Mutating a nanobody against a Rieske (2Fe-2S) protein

Target, a Rieske (2Fe-2S) protein from Actinomycetota: MTWHDAGAVSQLESEGRVVTRVAGREIGVVRGPDGELHGIRNRCPHHGGPLCFGTVRERLVGNPGRYEPSGRLVLHCPWHGWEFDLASGVCVDEPTMRAAVYAVRIEDGRVFVDA

Starting nanobody, numbered sequentially along the chain: QVQLQESGGGLVQAGGSLTLSCAVSGLTSGILMVGWFRQAPGKEREFVAAITSNGVLTYYTDSVKGRFTISRDNAKNTVFLQMNSLKPEDTAVYYCAALTVTRDSSGYFQVKLDYWGQGTQVTVSS

This is the structural model for those sequences.
Amino acid sequence: MTWHDAGAVSQLESEGRVVTRVAGREIGVVRGPDGELHGIRNRCPHHGGPLCFGTVRERLVGNPGRYEPSGRLVLHCPWHGWEFDLASGVCVDEPTMRAAVYAVRIEDGRVFVDA
Amino acid sequence: QVQLQESGGGLVQAGGSLTLSCAVSGLTSGILMVGWFRQAPGKEREFVAAITSNGVLTYYTDSVKGRFTISRDNAKNTVFLQMNSLKPEDTAVYYCAALTVTRDSSGYFQVKLDYWGQGTQVTVSS
């Protein structure tokens, strides 16, 4: 595995993600609301959708009218709405499905993924 | 506010080629992708092709792969759809659309497909 330049930190700040092709794979770096960075494969394991172009949401728990924050961030696949834990890549309601996750670091205004 | 204006449509014989253009203007920060959709008479609007704002990734619906090429000129904020080997079933109104992201007050990024052009007619005769 090798560190690859995935894009500019300024793009992460303005768009919340950078998505590129690294080592023959589409990989995204997705920024959470707290500023934490998450490397995740841009291929939803359900049907191959562009996962990293989805919305990051906090998963709510409870019943209608009494929902509360769970503290868990999910990435919502834009094709069929499947939710993946942003840190682990595990599908929330189908734990046998997961998107690969990657280590991320910043150097000199660029973001890198270990792929 | 993003503004999209298509051009390049017209009448062409089967087997011919057309290039569609989408001029992107206004507040262009926050655009993740620009893409093309089409709507034939009596049918629902369908995805055709898209390109990411940095130009690195492209996506195509299966029926156009190998015949259509999406590209962009970053200097002019223009996205192109080169349509080759056109077939009568490619006849439709073609719309340019932008997938955008905004950051809400809680720091979450919201992604929406909110901006559409007016459409340009492509007619392929046999």

Every structure and binding effect described here was computed rather than measured.

1. The L57->V + V101->D variant was predicted to bind far more weakly than the starting design, our baseline. L57 in CDR2 had rested on target V19, R21 and E26, and V101 in CDR3 on target E15. The variant had no reliable docked structure. Valine shortens the reach, and aspartate would put negative charge beside a glutamate, so either could have hurt.

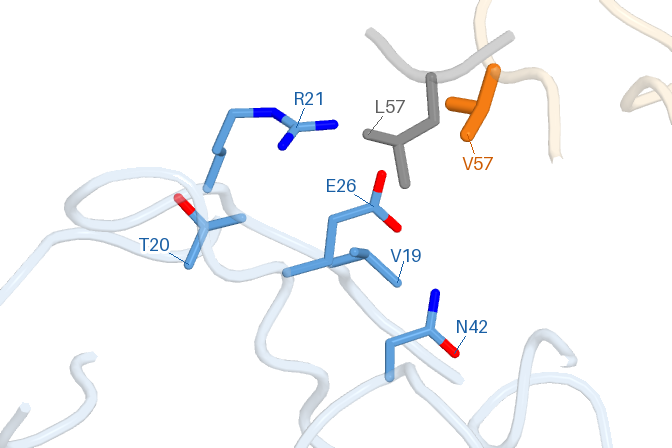
L57->V near target V19, R21 and E26, with the old side chain gray, the new one orange and target residues blue. The close-ups each come from a single predicted structure, whose polar contacts are dashed; the text counts only contacts that most of the models share.

2. Our model estimated that V111->T left binding about the same. This CDR3 valine already hydrogen-bonded to target T55 through its backbone. Threonine kept that bond, added hydrogen bonds to target T55 and the F53 backbone, and packed against G54. Burying a hydroxyl costs it its bonds to water, which may have cancelled the gain.

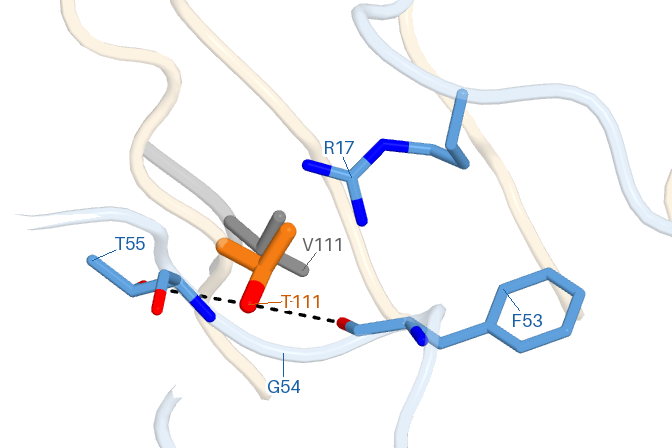
V111->T beside target F53, G54 and T55.

3. L32->Y + L99->M seemed, in the prediction, to diminish affinity sharply. L32 in CDR1 had nestled against target E15, R17 and F53, while L99 in CDR3 only grazed F53. No trustworthy complex emerged. Tyrosine may have been too bulky for the leucine's space, but methionine could not be ruled out.

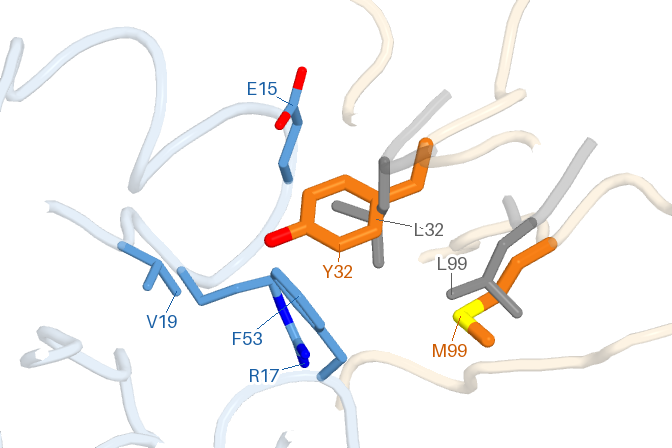
L32->Y + L99->M near target E15, R17 and F53.

4. Against the baseline, Q110->S + V111->T came out better in computed binding, and both were kept. CDR3 position 110 only brushed target T55, before and after. T111 retained the backbone bond to T55, packed on target F53 and hydrogen-bonded to its backbone. Nearby, binder F109 gained a backbone-to-backbone hydrogen bond with target V56. Since threonine alone had been neutral, serine or the combination presumably helped CDR3 settle along this strand.

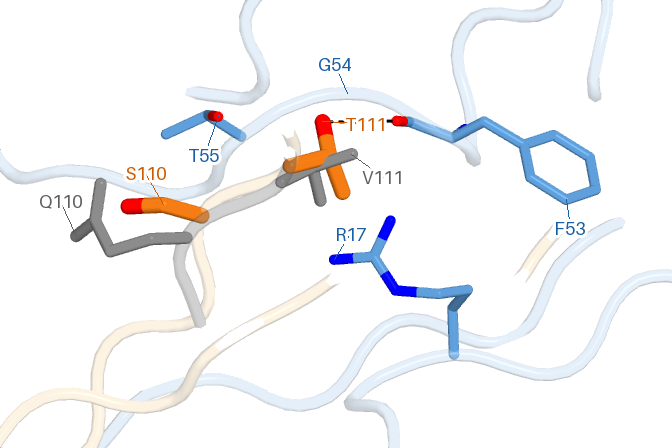
Q110->S + V111->T near target F53, G54 and T55.

5. Predicted affinity after G30->R + L57->F improved, and this became the baseline. Position 30 in CDR1 had no lasting target contact with either residue. L57 had been touching target V19 and E26, whereas F57 also covered T20 and R21, and binder Y59 picked up target W79. A flat ring lying across the strand and the aliphatic stems of charged side chains was a plausible explanation, though arginine's share was not isolated.

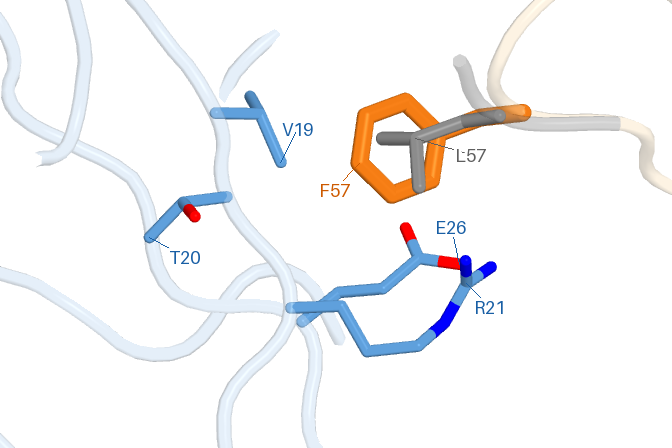
L57->F against target V19, T20, R21 and E26.

6. With S106->N in the sequence, expected affinity was essentially unchanged, so the baseline stood. Both residues merely skimmed target P33, leaving little for a polar swap at this CDR3 position to alter. Binder Y59 lost its contact with target W79, suggesting that contact was dispensable.

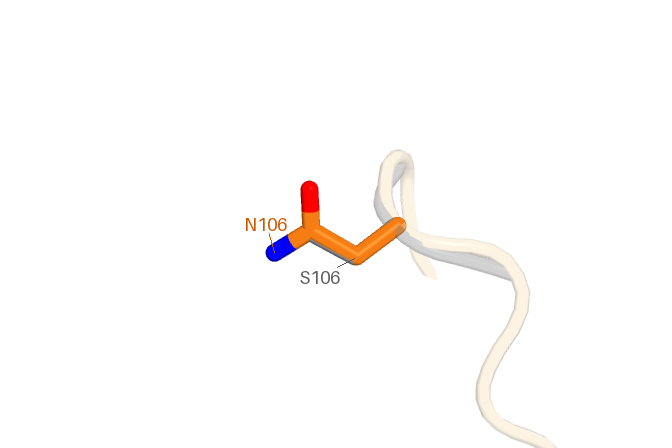
S106->N, with no target residue close enough to be drawn.

7. The F57->W + F109->H variant was predicted to bind much more weakly than the baseline. W57 covered the same target residues as F57. F109 had packed on target S14, E15 and G16; histidine hydrogen-bonded to the E13 backbone but gave up S14 and the backbone bond to V56. Binder V101 and Y108 also lost target E15 and L73, respectively, and contacts around target W79 rearranged. The smaller, more polar histidine may have unseated CDR3, although tryptophan's bulk could also have shifted the binder.

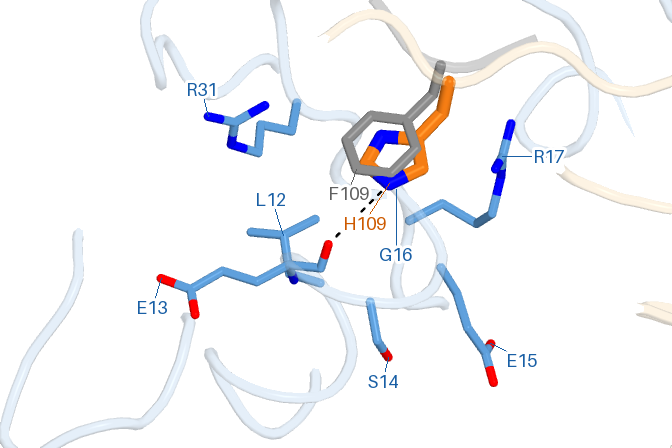
F109->H beside target E13, S14, E15 and G16.

8. Our model estimated that F57->L + S106->T diminished binding. Leucine kept target V19 and E26 but no longer reached T20 or R21. Binder F47 and Y59 also came away from target W79, and Y59 from P50. T106 stayed at the fringe of target P33, as serine had, so losing the ring looked the likelier cause.

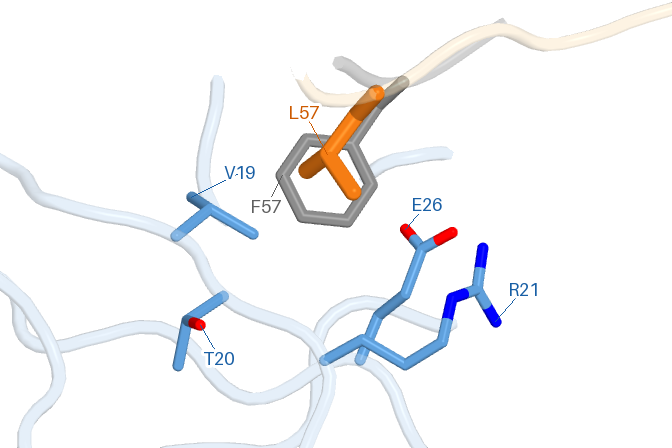
F57->L near target V19, T20, R21 and E26.

9. L32->Q + F57->L seemed to lower modelled affinity. Q32 still packed on target F53, but traded leucine's packing on E15 and R17 for a hydrogen bond to E15. L57 again fell short of target T20 and R21. The new bond evidently did not offset the lost packing, though glutamine's own effect remained unclear.

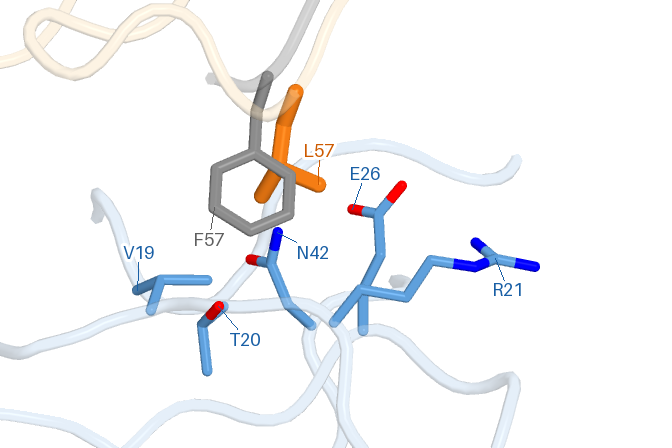
F57->L with target V19, T20, R21, E26 and N42.

10. Relative to the baseline, L99->Q + Y108->K was far worse in computed binding. Q99 turned a glancing contact into a hydrogen bond with the target F53 backbone. Y108 in CDR3 had spread over target P33, V56, R57, E58 and L73, of which lysine retained only P33, and binder F109 lost its backbone bond to target V56. A flexible, charged chain was probably a poor substitute for a ring on this partly hydrophobic patch.

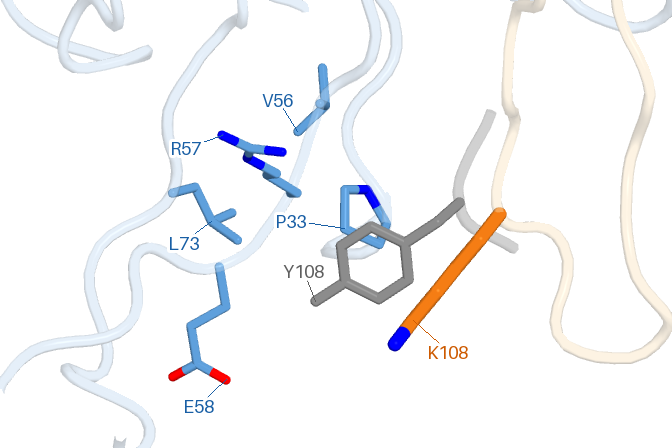
Y108->K near target P33, V56, R57, E58 and L73.

11. Predicted affinity after F109->Y + T111->V was reduced. Y109 hydrogen-bonded to target R31 and the E13 backbone and packed on both residues, but lost S14 and the backbone bond to V56. Binder R103 also lost its own bond to the E13 backbone. V111 kept its backbone bond to target T55 but had no hydroxyl for the F53 backbone. New polar partners may have drawn the loop out of position, but the two mutations' effects could not be separated.

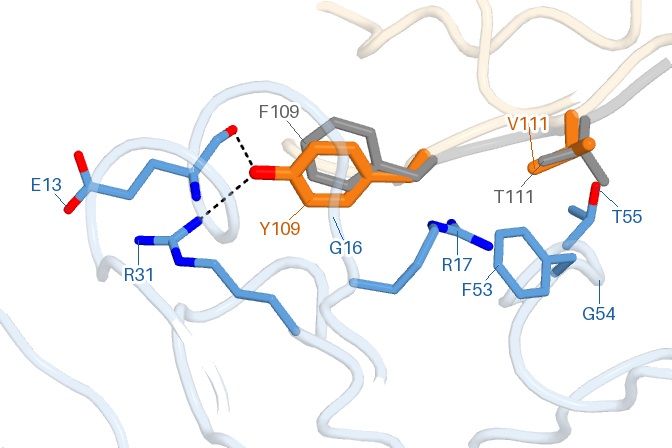
F109->Y + T111->V among target E13, G16, R31, F53 and T55.

12. Once V101->F + G107->Y were in place, expected affinity was much lower. Y107 in CDR3 packed on target R31, G32 and P33, which glycine had scarcely reached. However, F101 lost valine's contact with target E15, binder L32 pulled away from target E15 and R17, and contacts around target W79 shifted. The added bulk, or the loss of glycine's backbone freedom, may have reshaped the loop.

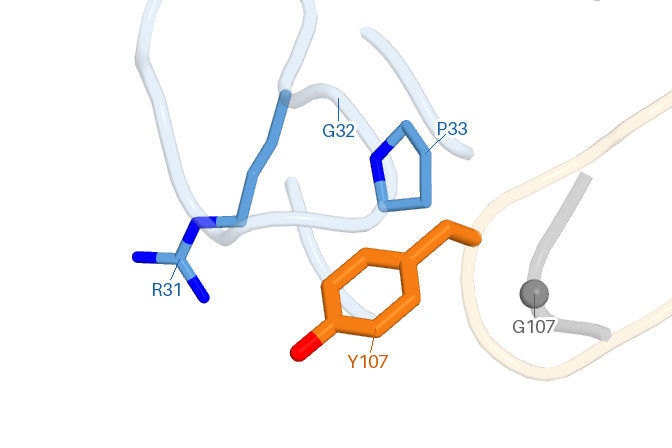
G107->Y against target R31, G32 and P33.

13. The F57->L + Y108->F variant was predicted to bind more weakly than the baseline. F108 preserved all of tyrosine's packing partners, suggesting that the ring supplied those contacts. L57 once more lost target T20 and R21. Every variant restoring that leucine had scored lower, which pointed to position 57 without proving the tyrosine hydroxyl unnecessary.

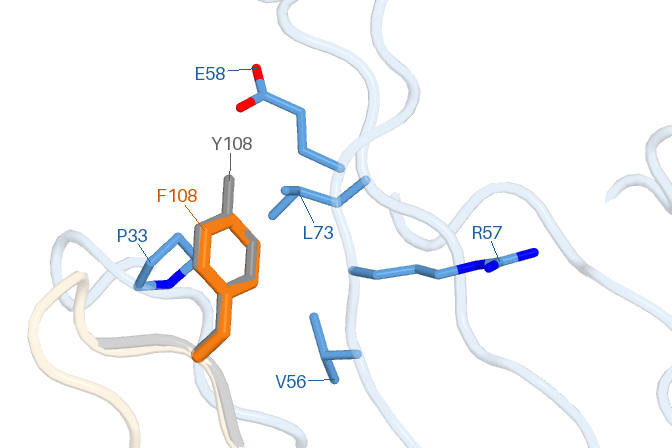
Y108->F against target P33, V56, R57, E58 and L73.

14. Our model estimated that L113->F boosted binding, and it was carried forward. Neither residue at this CDR3 position touched the target consistently, so the contacts did not explain the gain. The ring might have supported the loop from within the nanobody, but that was conjecture.

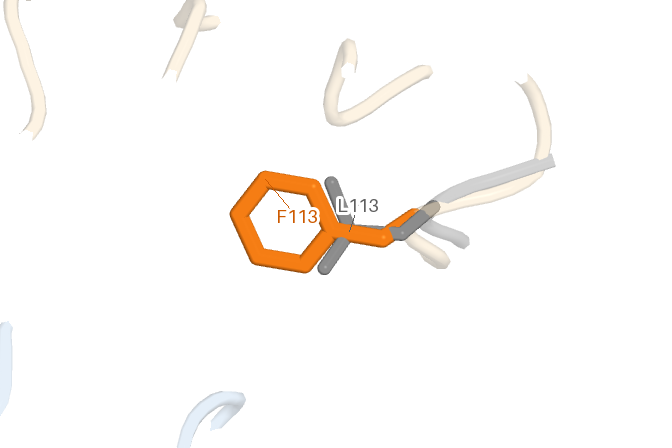
L113->F, with no target residue near enough to be drawn.

15. V56->W + F57->V seemed to cut computed affinity severely. Binder V56 in CDR2 had lightly touched target R21, and tryptophan found no stable contact. V57 held only target E26, losing V19, T20 and R21, while binder Y59 stopped packing on E26. As in the first variant, valine looked too short here, though it was never tested alone.

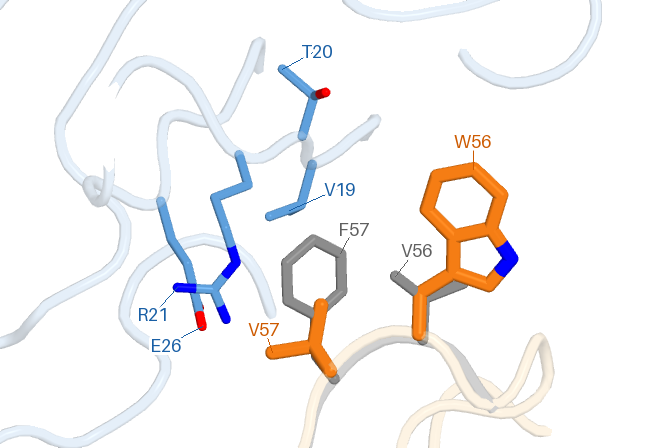
V56->W + F57->V near target V19, T20, R21 and E26.

16. Compared with the baseline, F109->G was far worse in predicted binding. Glycine made a backbone hydrogen bond to target R17, but the packing on S14, E15 and G16 and the backbone bond to V56 disappeared. Binder Y108 lost target E58, and T111 lost target G54. This single mutation suggested that the ring both covered target surface and held the neighboring CDR3 residues in place.

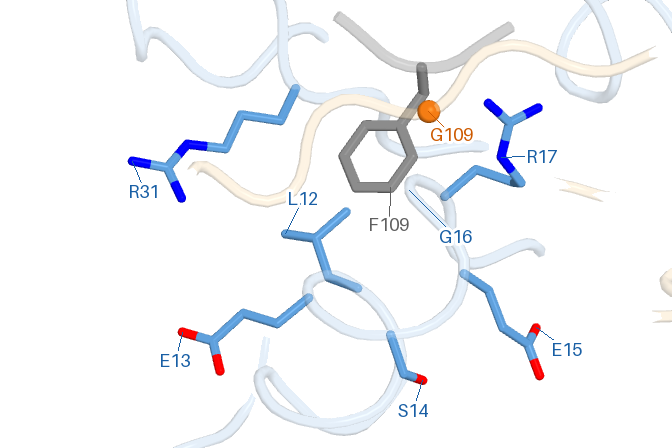
F109->G near target S14, E15, G16 and R17.

The best design came from variant 14 and carried G30->R + L57->F + Q110->S + V111->T + L113->F. It had a confidently modelled interface and was predicted to bind far better than the start.

Final sequence: QVQLQESGGGLVQAGGSLTLSCAVSGLTSRILMVGWFRQAPGKEREFVAAITSNGVFTYYTDSVKGRFTISRDNAKNTVFLQMNSLKPEDTAVYYCAALTVTRDSSGYFSTKFDYWGQGTQVTVSS

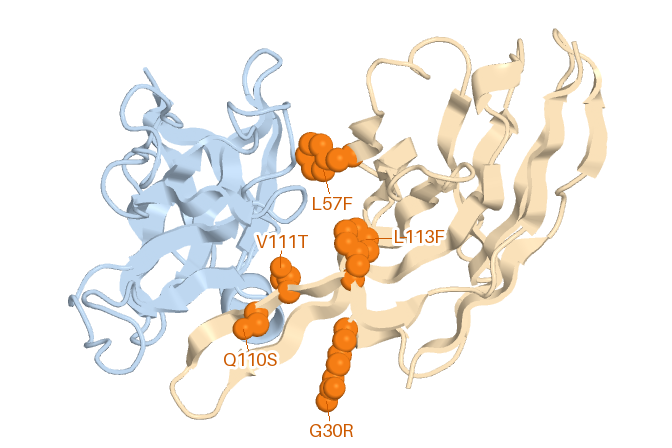
The final complex, with the target pale blue, the binder pale orange and side chains that differ from the start as orange spheres.

The predictions favored aromatic rings at three binder positions: phenylalanine at 57 across target V19 to R21 and E26, tyrosine at 108 on the patch around target P33, V56 and L73, and phenylalanine at 109 against target S14 to G16. Around these, binder L32, M33, T52 and L99 packed on target F53, compact V101 met target E15, and Y59 hydrogen-bonded to target E26 and N42. Binder F109 and T111 fastened CDR3 to the target backbone from F53 to V56, with threonine favored in the company of S110. R30 and F113 belonged to improved variants without making steady target contacts.

The predictions argued against shortening 57, putting lysine at 108 or removing the ring at 109. Variants with polar rings at 109, or charge or bulk at 101, also fared poorly, though always alongside a second mutation. Across these models, extra hydrogen bonds did not compensate when broad packing or CDR3's backbone pairing was lost.